# An antibody meets an acidic patch on a helix-turn-helix protein

The surface covered by our antibody was made of helices and their neighbouring loops. It was rich in glutamate and aspartate, with an arginine, a small nonpolar patch and stretches of exposed backbone among them. It belonged to a helix-turn-helix domain-containing protein from Bacillota.

Here is the target: MDVAKKIRIMLVEENLKIIDLADRLNTSHQNISAKLKRNNFSVKEMEQIAEVLGYDLEINFTKNKK

And here is the starting antibody Fv: VH: EVQLQESGPGLVKPSETLSLTCTVSGFSLTTKLVSWVRQPPGKGLEWLGVMWLGGSATYNSVFKSRLTISKDNSKNQVSLKLSSVTAADTAVYYCARNGRYGRGFAYWGQGTLVTVSS VL: DIVLTQSPDSLAVSLGERATINCRASESLYRSGRNSLHWFQQKPGQPPKLLIYRASNRASGIPDRFSGSGSRTDFTLTISSLQAEDVAVYYCHQTFSDLQTFGGGTKVEIK

A model of the two together, with the target as the first chain:
């Protein structure tokens, strides 16, 4: 689950920088960068990022067949 | 159920500030964006701006120098202020929210007419 | 700013016939497999109602006589069999840019 990689790709796709994301969330460039480095996002944070970047967030759990 | 409702004075004098409030229910302003849109009588829709989750806003470039959008998450309110109004600012003012699966405005308030007249 | 040009400005169509409305964007609205172009219906005294999102997806509760097509800069809203309740003004709307814009509108009437 590399959420940080997905968010970096989303920023590239939307032609936005980390500072733009930080402004939309009212946080610092440094805070976003640290979270991207740690890959440490809560579900609420992922929902907020998806909302301000214009993505739908979908989380699936698939039952193990074994 | 998602609801948005615009409120404010229906009559504003020229050169004064138009001030409106959008009260929302059924969702949180910490997780959903709200935009303001207006429509002068007999004319088309004009997007005014969006309130980001963090409390900053992006404004239509035509209105940027006169327009302030703000919010109060605890009161479920998004506010609009438009300064130095003229008769051209007479319009129905709407607040709107995106729907599921993208960026179309699926939810709209009923709108409130603001007339700029002496 | 991205300009959306709708054509025609007004359209008169007989009941049961096809109505076609065009929207042209001044730059491509395509990114990452999707077009950020939406269609609204507005009847007098009512707020706009979302019909189609992301060019071709019918919004919840919208009859299947409404369809959207097109990509990038050229988009079409089609009403396959016009009904009396479809008399309205139709708007295209783009959310590709943070600076969102609407088309000028197309009035649809019964011939």
């Amino acid at each position: 689950m590399d959420v940080a990689k997905k968010i970096r790709i989303m920023l590239v796709e939307e032609n936005l920088k980390i500072i733009d994301l930080a402004d939309r969330l009212n946080t610092s460039h440094q805070n976003i960068s640290a979270k991207l480095k740690r890959n440490n996002f809560s579900v609420k944070e992922m929902e907020q990022i998806a909302e301000v970047l214009g993505y739908d967030l979908e989380i699936n759990f698939t039952k193990n067949k074994k | 159920e998602v609801q948005l409702q615009e409120s404010g004075p229906g009559l504003v004098k020229p050169s004064e500030t138009l001030s409106l409030t959008c009260t929302v229910s059924g969702f949180s302003l910490t997780t959903k964006l709200v935009s303001w849109v207006r429509q002068p009588p007999g004319k088309g829709l004009e997007w005014l701006g969006v309130m980001w989750l963090g409390g900053s806003a992006t404004y239509n470039s035509v209105f940027k120098s006169r327009l302030t959008i703000s919010k109060d998450n605890s009161k479920n309110q998004v506010s609009l202020k438009l300064s130095s109004v003229t008769a051209a600012d007479t319009a129905v003012y709407y607040c709107a929210r995106n729907g599921r699966y993208g960026r179309g405005f699926a939810y709209w308030g009923q709108g409130t007419l603001v007339t700029v007249s002496s | 700013d991205i300009v959306l040009t709708q054509s025609p400005d007004s359209l008169a169509v007989s009941l049961g016939e096809r109505a076609t409305i065009n929207c042209r964007a001044s730059e491509s609205l395509y990114r990452s497999g999707r077009n950020s172009l939406h269609w609204f219906q507005q009847k007098p005294g009512q707020p706009p109602k979302l019909l189609i999102y992301r060019a071709s997806n019918r919004a919840s509760g919208i009859p299947d006589r409404f369809s959207g097509s097109g990509s990038r800069t050229d988009f079409t809203l089609t009403i396959s069999s016009l009904q009396a309740e479809d008399v309205a003004v139709y708007y295209c709307h783009q959310t590709f840019s943070d600076l969102q814009t609407f088309g000028g509108g197309t009035k649809v009437e019964i011939k």

Binder residues carry H: for the heavy chain or L: for the light, and target residues have no prefix. Numbering runs sequentially along each chain, not by an antibody scheme. Structures and outcomes alike were computed, not measured, with each mutation's effect inferred from the predicted interface. Each variant was built on, and compared with, the best design so far, which we'll call the reference.

## CDR-H2 beside R24 and N26

We begin with G to D at position H:54, together with R to S at position L:54. This variant was predicted to bind far worse and could not be placed reliably on the target. In the reference, the backbone of H:G54 hydrogen-bonded to R24 and N26, while L:R54 only grazed D56. Aspartate may have suited that close approach poorly, though the pair left the cause open.

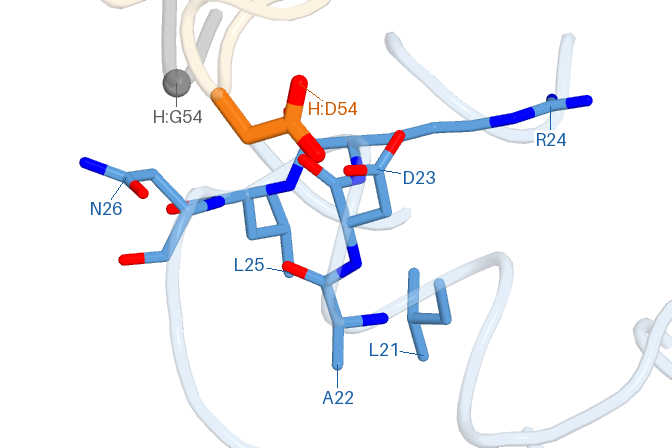
G to D at position H:54, overlaid on the earlier pose near D23, R24 and N26, with the old residue gray, the new one orange and the target blue. These views use one predicted model apiece and draw its polar contacts as dashes; a bond that most other predictions lack is treated as absent in the text.

On its own, G to N at position H:54 was predicted to weaken binding. Asparagine reached the D23 backbone and rested against N26, but glycine's backbone bonds disappeared, as did the bond from H:S56 to the D23 side chain. The loop plausibly needed glycine's small size or backbone freedom.

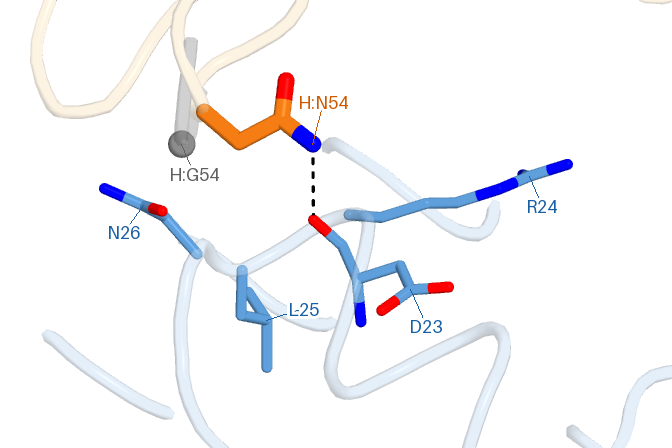
G to N at position H:54, beside D23, R24, L25 and N26.

## The light chain near D56 and E14

With R to K at position L:54, predicted binding stayed about the same, and the reference was kept. Lysine formed a salt bridge with D56, which arginine had hardly reached, while L:R34 lost its hydrogen bond to the G54 backbone. Notice that a new salt bridge brought no net gain.

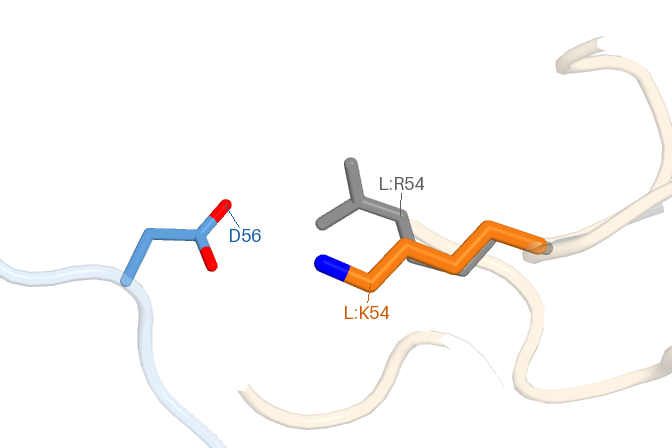
R to K at position L:54, with D56.

Next, R to K at position L:34 ranked about level and was not adopted. Arginine had paired with E14 and bonded to the G54 backbone, whereas lysine merely brushed G54. Those contacts were apparently dispensable, perhaps because water competes well for exposed polar groups.

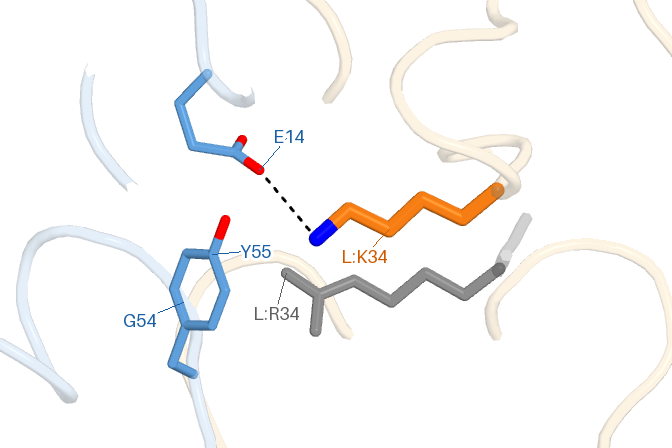
R to K at position L:34, with E14, G54 and Y55.

## The stretch from E51 to D56

N to R at position H:98 was predicted to strengthen binding, and this variant became the reference. Asparagine had made no lasting contact. Arginine formed salt bridges with E51 and D56 and hydrogen-bonded to the Y55 backbone. Its length and positive charge probably let it span a gap to this acidic surface.

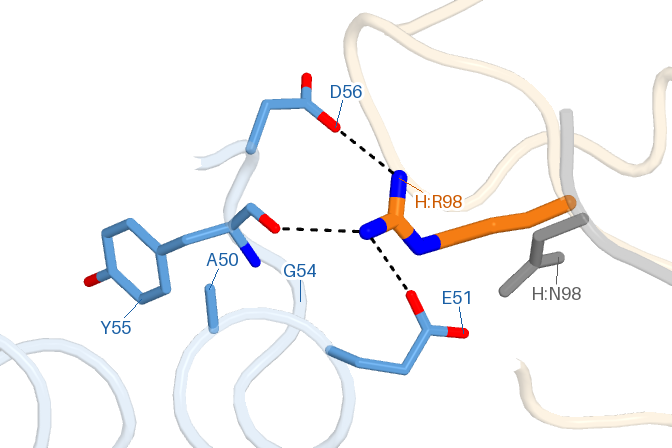
N to R at position H:98, with E51, G54, Y55 and D56.

Combining L to R at position H:33 with S to T at position L:32 gave a poorer predicted binder. H:R33 gained a salt bridge with E51 but gave up leucine's packing against E51 and V52. L:T32 lay against E13, as serine had. Another arginine may have been unwelcome where H:K32 and H:R98 already engaged E51, but neither mutation was tested alone.

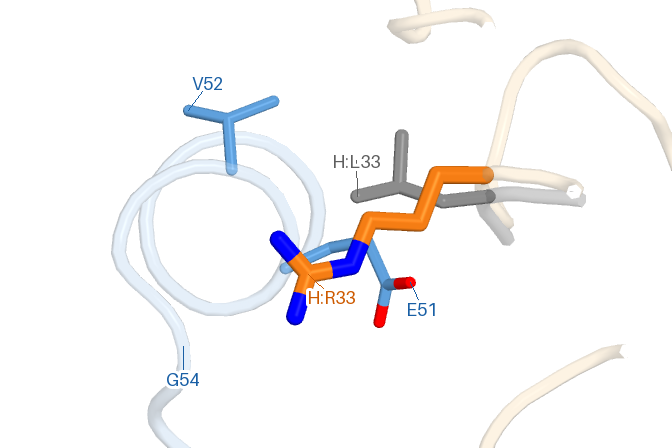
L to R at position H:33, with E51, V52 and G54.

Then came L to M at position H:33 and R to F at position H:103. The pair was predicted to bind more tightly, and both were carried forward. Methionine preserved leucine's contacts with E51 and V52. Phenylalanine gave up a salt bridge with E14 and a bond to the L53 backbone, and lay against L53 as well as G54. H:R98 also settled against E51 and G54. Closer packing may have outweighed the lost polar contacts, with the credit belonging to the pair.

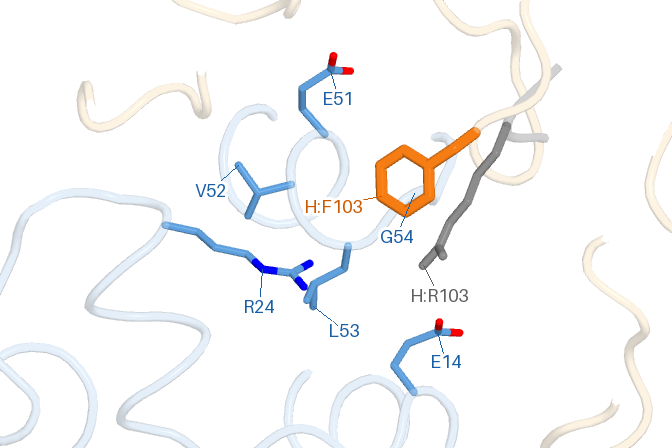
R to F at position H:103, with E14, V52, L53 and G54.

M to A at position H:33, with R to S at position H:98, ranked far lower. Alanine kept the backbone hydrogen bond to E51 but lost the packing. Serine scarcely reached E51, surrendering arginine's salt bridge and its bond to Y55. Given the earlier gain from H:R98 alone, its removal probably explained much of the drop.

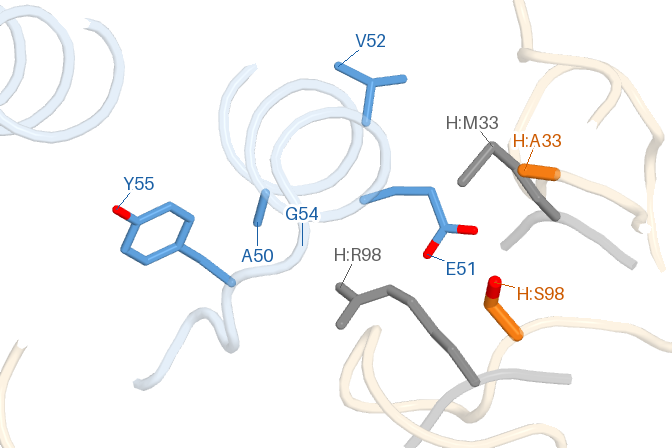
R to S at position H:98 and M to A at position H:33, with E51, V52, G54 and Y55.

## The loops around Q48, V52 and G54

Now consider T to H at position H:31, K to H at position H:32 and G to T at position H:102. Together they were predicted to bind much more weakly. H:H31 contacted K44 instead of E47, and H:H32, shorter than lysine and usually neutral, lost the E51 salt bridge. H:T102 no longer made glycine's backbone bond to G54. Any of these changes could have mattered.

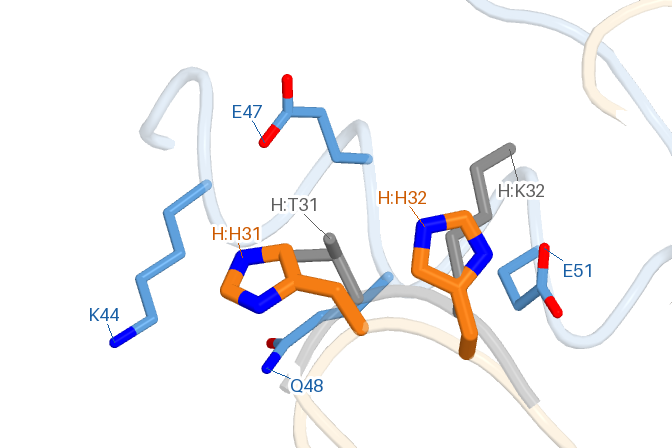
T to H at position H:31 and K to H at position H:32, with K44, E47, Q48 and E51.

G to E at position H:54, R to H at position H:100 and G to T at position H:102 made a far poorer predicted binder. No dependable pose emerged. The glycines had bonded backbone to backbone with R24 and G54, and H:R100 had paired with D56. Added side chains may have obstructed those close approaches.

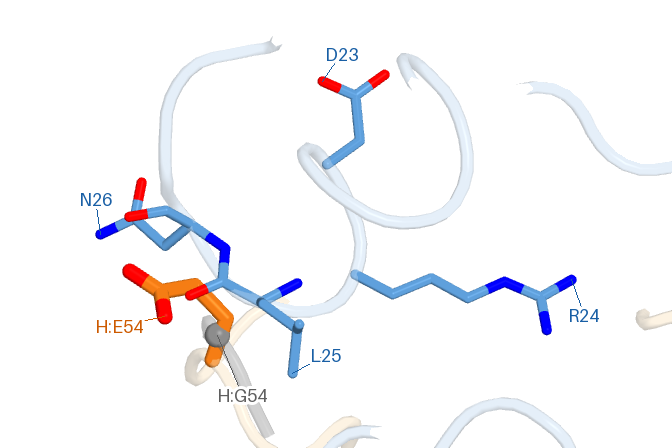
G to E at position H:54, overlaid on the earlier pose near D23, R24 and N26.

Another variant joined L to V at position H:53, R to Y at position H:100 and R to I at position L:31. It ranked far lower, and its placement was uncertain. Previously, H:L53 had nestled against Q48, E51 and V52, H:R100 against D56, and L:R31 against E13, E14 and N15. Shortening the leucine while removing positive charge opposite an acidic surface offered a plausible explanation.

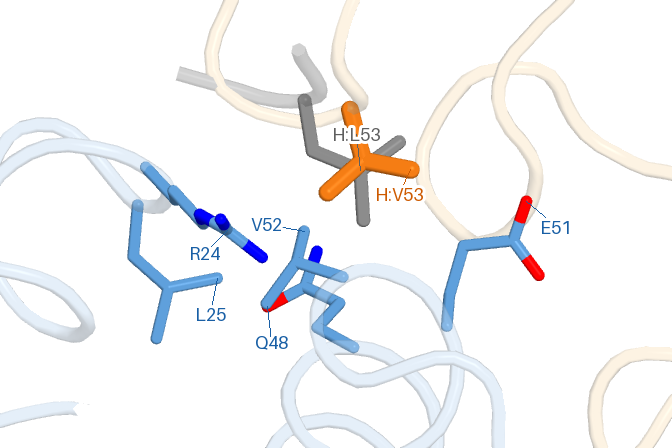
L to V at position H:53, overlaid on the earlier pose near Q48, E51 and V52.

T to S at position H:30, M to F at position H:33 and G to D at position H:102 were predicted to weaken binding greatly. The original residues had used their backbones to bond with Q48, E51 and G54, respectively. The new complex was too uncertain to read, so crowding by phenylalanine or repulsion of aspartate remained guesses.

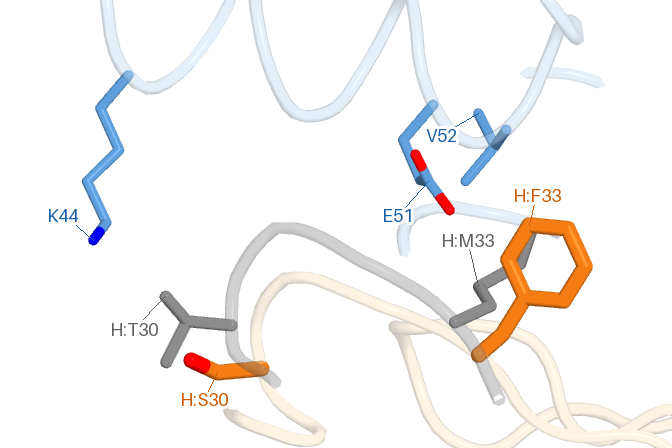
M to F at position H:33 and T to S at position H:30, with K44, E51 and V52.

With T to N at position H:30, L to Y at position H:53 and G to P at position H:102, the antibody was predicted to bind far worse. Again there was no trustworthy arrangement to inspect. Proline restricts the backbone and lacks an amide hydrogen, so it might have disrupted glycine's bond to G54, although the mutations near Q48 could also have contributed.

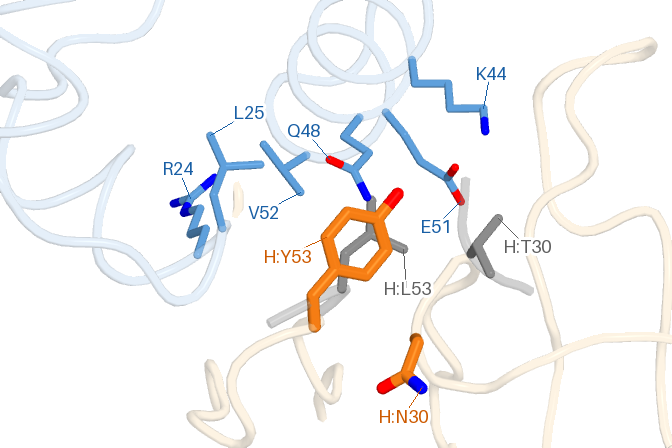
L to Y at position H:53 and T to N at position H:30, with K44, Q48, E51 and V52.

L to M at position H:53, paired with R to T at position L:31, ranked much lower. Methionine touched the same residues as leucine, yet H:M33 lost V52 and H:G54 lost its bond to R24. Threonine bonded to the E13 backbone in place of arginine's broad packing over E13, E14 and N15. Either a shifted heavy-chain fit or the reduced light-chain coverage could have been responsible.

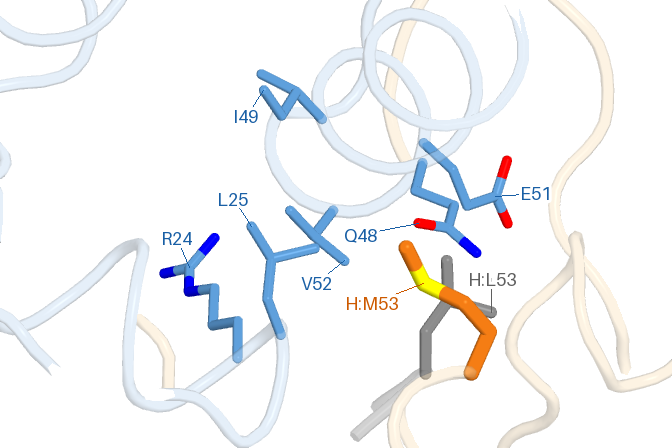
L to M at position H:53, with R24, Q48, E51 and V52.

A single mutation, W to F at position H:52, gave a variant predicted to bind more weakly. Tryptophan had covered both R24 and V52, while the smaller ring reached only R24. Salt bridges appeared elsewhere without making up the difference, suggesting that the breadth of the ring mattered.

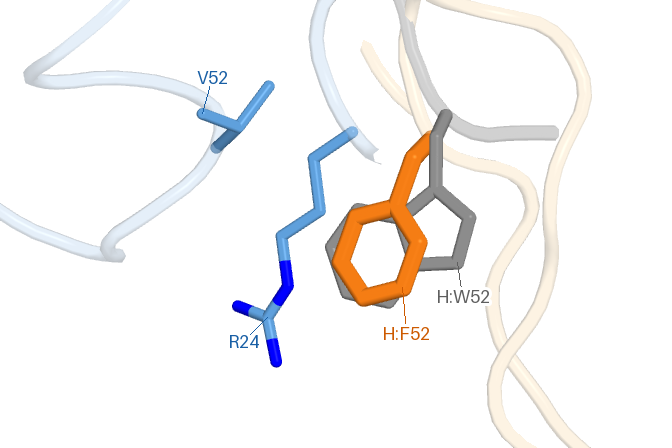
W to F at position H:52, with R24 and V52.

## CDR-H1 along E47 and E51

T to I at position H:31, G to A at position H:104 and S to D at position L:36 were together predicted to strengthen binding, and all entered the reference. Isoleucine lay against E47, as threonine had, and the other positions made no consistent target contact before or after. The contacts did not explain this gain.

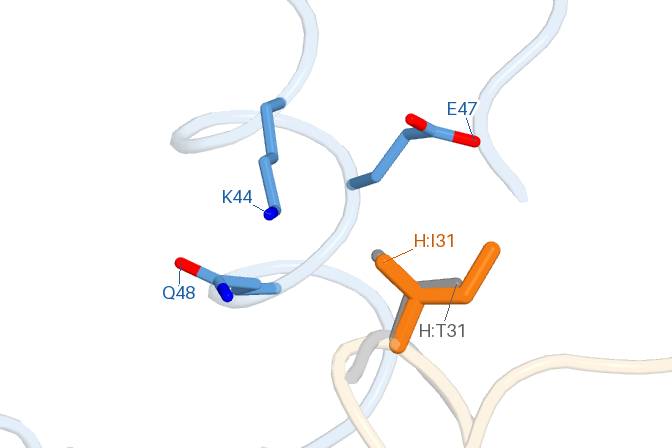
T to I at position H:31, with K44, E47 and Q48.

M to H at position H:33, with L to Y at position H:53, produced a much poorer predicted binder. Histidine added a hydrogen bond to E51 but left V52. Tyrosine reached L25 and bonded to Q48 but left E51. Backbone bonds from H:T30 and H:G54 also vanished, so the bulkier ring at H:53 may have displaced neighbouring loops.

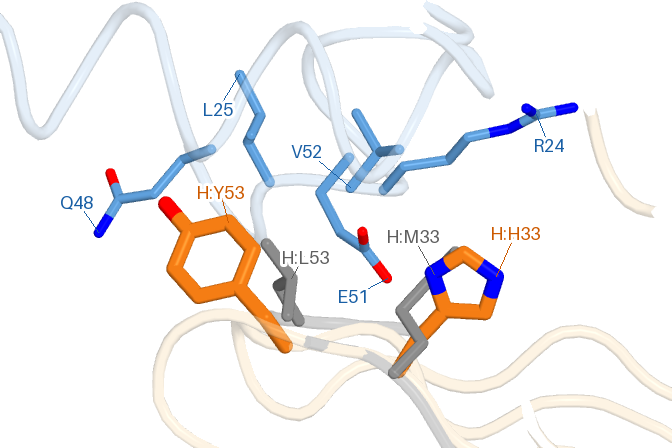
L to Y at position H:53 and M to H at position H:33, with L25, Q48, E51 and V52.

I to T at position H:31 and M to S at position H:33 left predicted binding essentially unchanged, so the reference stood. Threonine lost the E47 contact, serine traded methionine's packing for a hydrogen bond to E51, and H:G54 lost its bond to R24. Apparently neither the larger side chains nor that particular backbone bond was indispensable here.

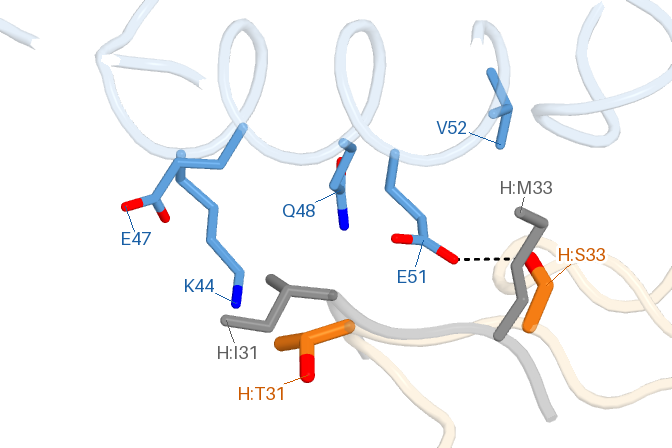
M to S at position H:33 and I to T at position H:31, with E47, E51 and V52.

## The whole interface

The best design carried H:I31, H:M33, H:R98, H:F103, H:A104 and L:D36. It was predicted to bind far better than the starting antibody, with a confidently modelled interface.

Here is its sequence: VH: EVQLQESGPGLVKPSETLSLTCTVSGFSLTIKMVSWVRQPPGKGLEWLGVMWLGGSATYNSVFKSRLTISKDNSKNQVSLKLSSVTAADTAVYYCARRGRYGFAFAYWGQGTLVTVSS VL: DIVLTQSPDSLAVSLGERATINCRASESLYRSGRNDLHWFQQKPGQPPKLLIYRASNRASGIPDRFSGSGSRTDFTLTISSLQAEDVAVYYCHQTFSDLQTFGGGTKVEIK

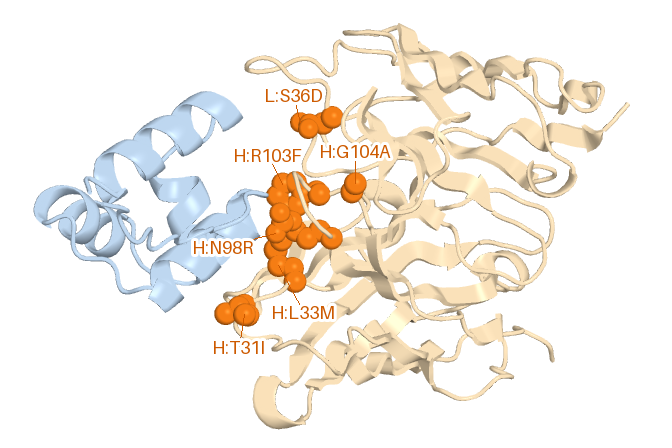
The final complex, with the target pale blue, the binder pale orange and side chains that differ from the start as orange spheres.

So what did this target want? Most clearly, the predictions favored a long, positive side chain at H:98, reaching E51, D56 and the backbone between them. Around V52 they favored broad tryptophan at H:52, along with leucine at H:53 and phenylalanine at H:103, though the latter positions were only tested in combinations. They also favored keeping H:K32, H:R100 and L:R31 opposite the acidic residues, again on evidence from combined mutations.

H:33 bonded to E51 through its backbone and accommodated leucine, methionine or serine in different backgrounds. Lysine served about as well as arginine at L:34 and L:54.

The predictions argued against replacing glycine at H:54, and every variant that altered H:G102 or H:L53 ranked far lower. Extra salt bridges and hydrogen bonds were no guarantee of improvement: the favored designs brought positive charge to the acidic surface while keeping the heavy-chain loops fitted closely around V52 and G54.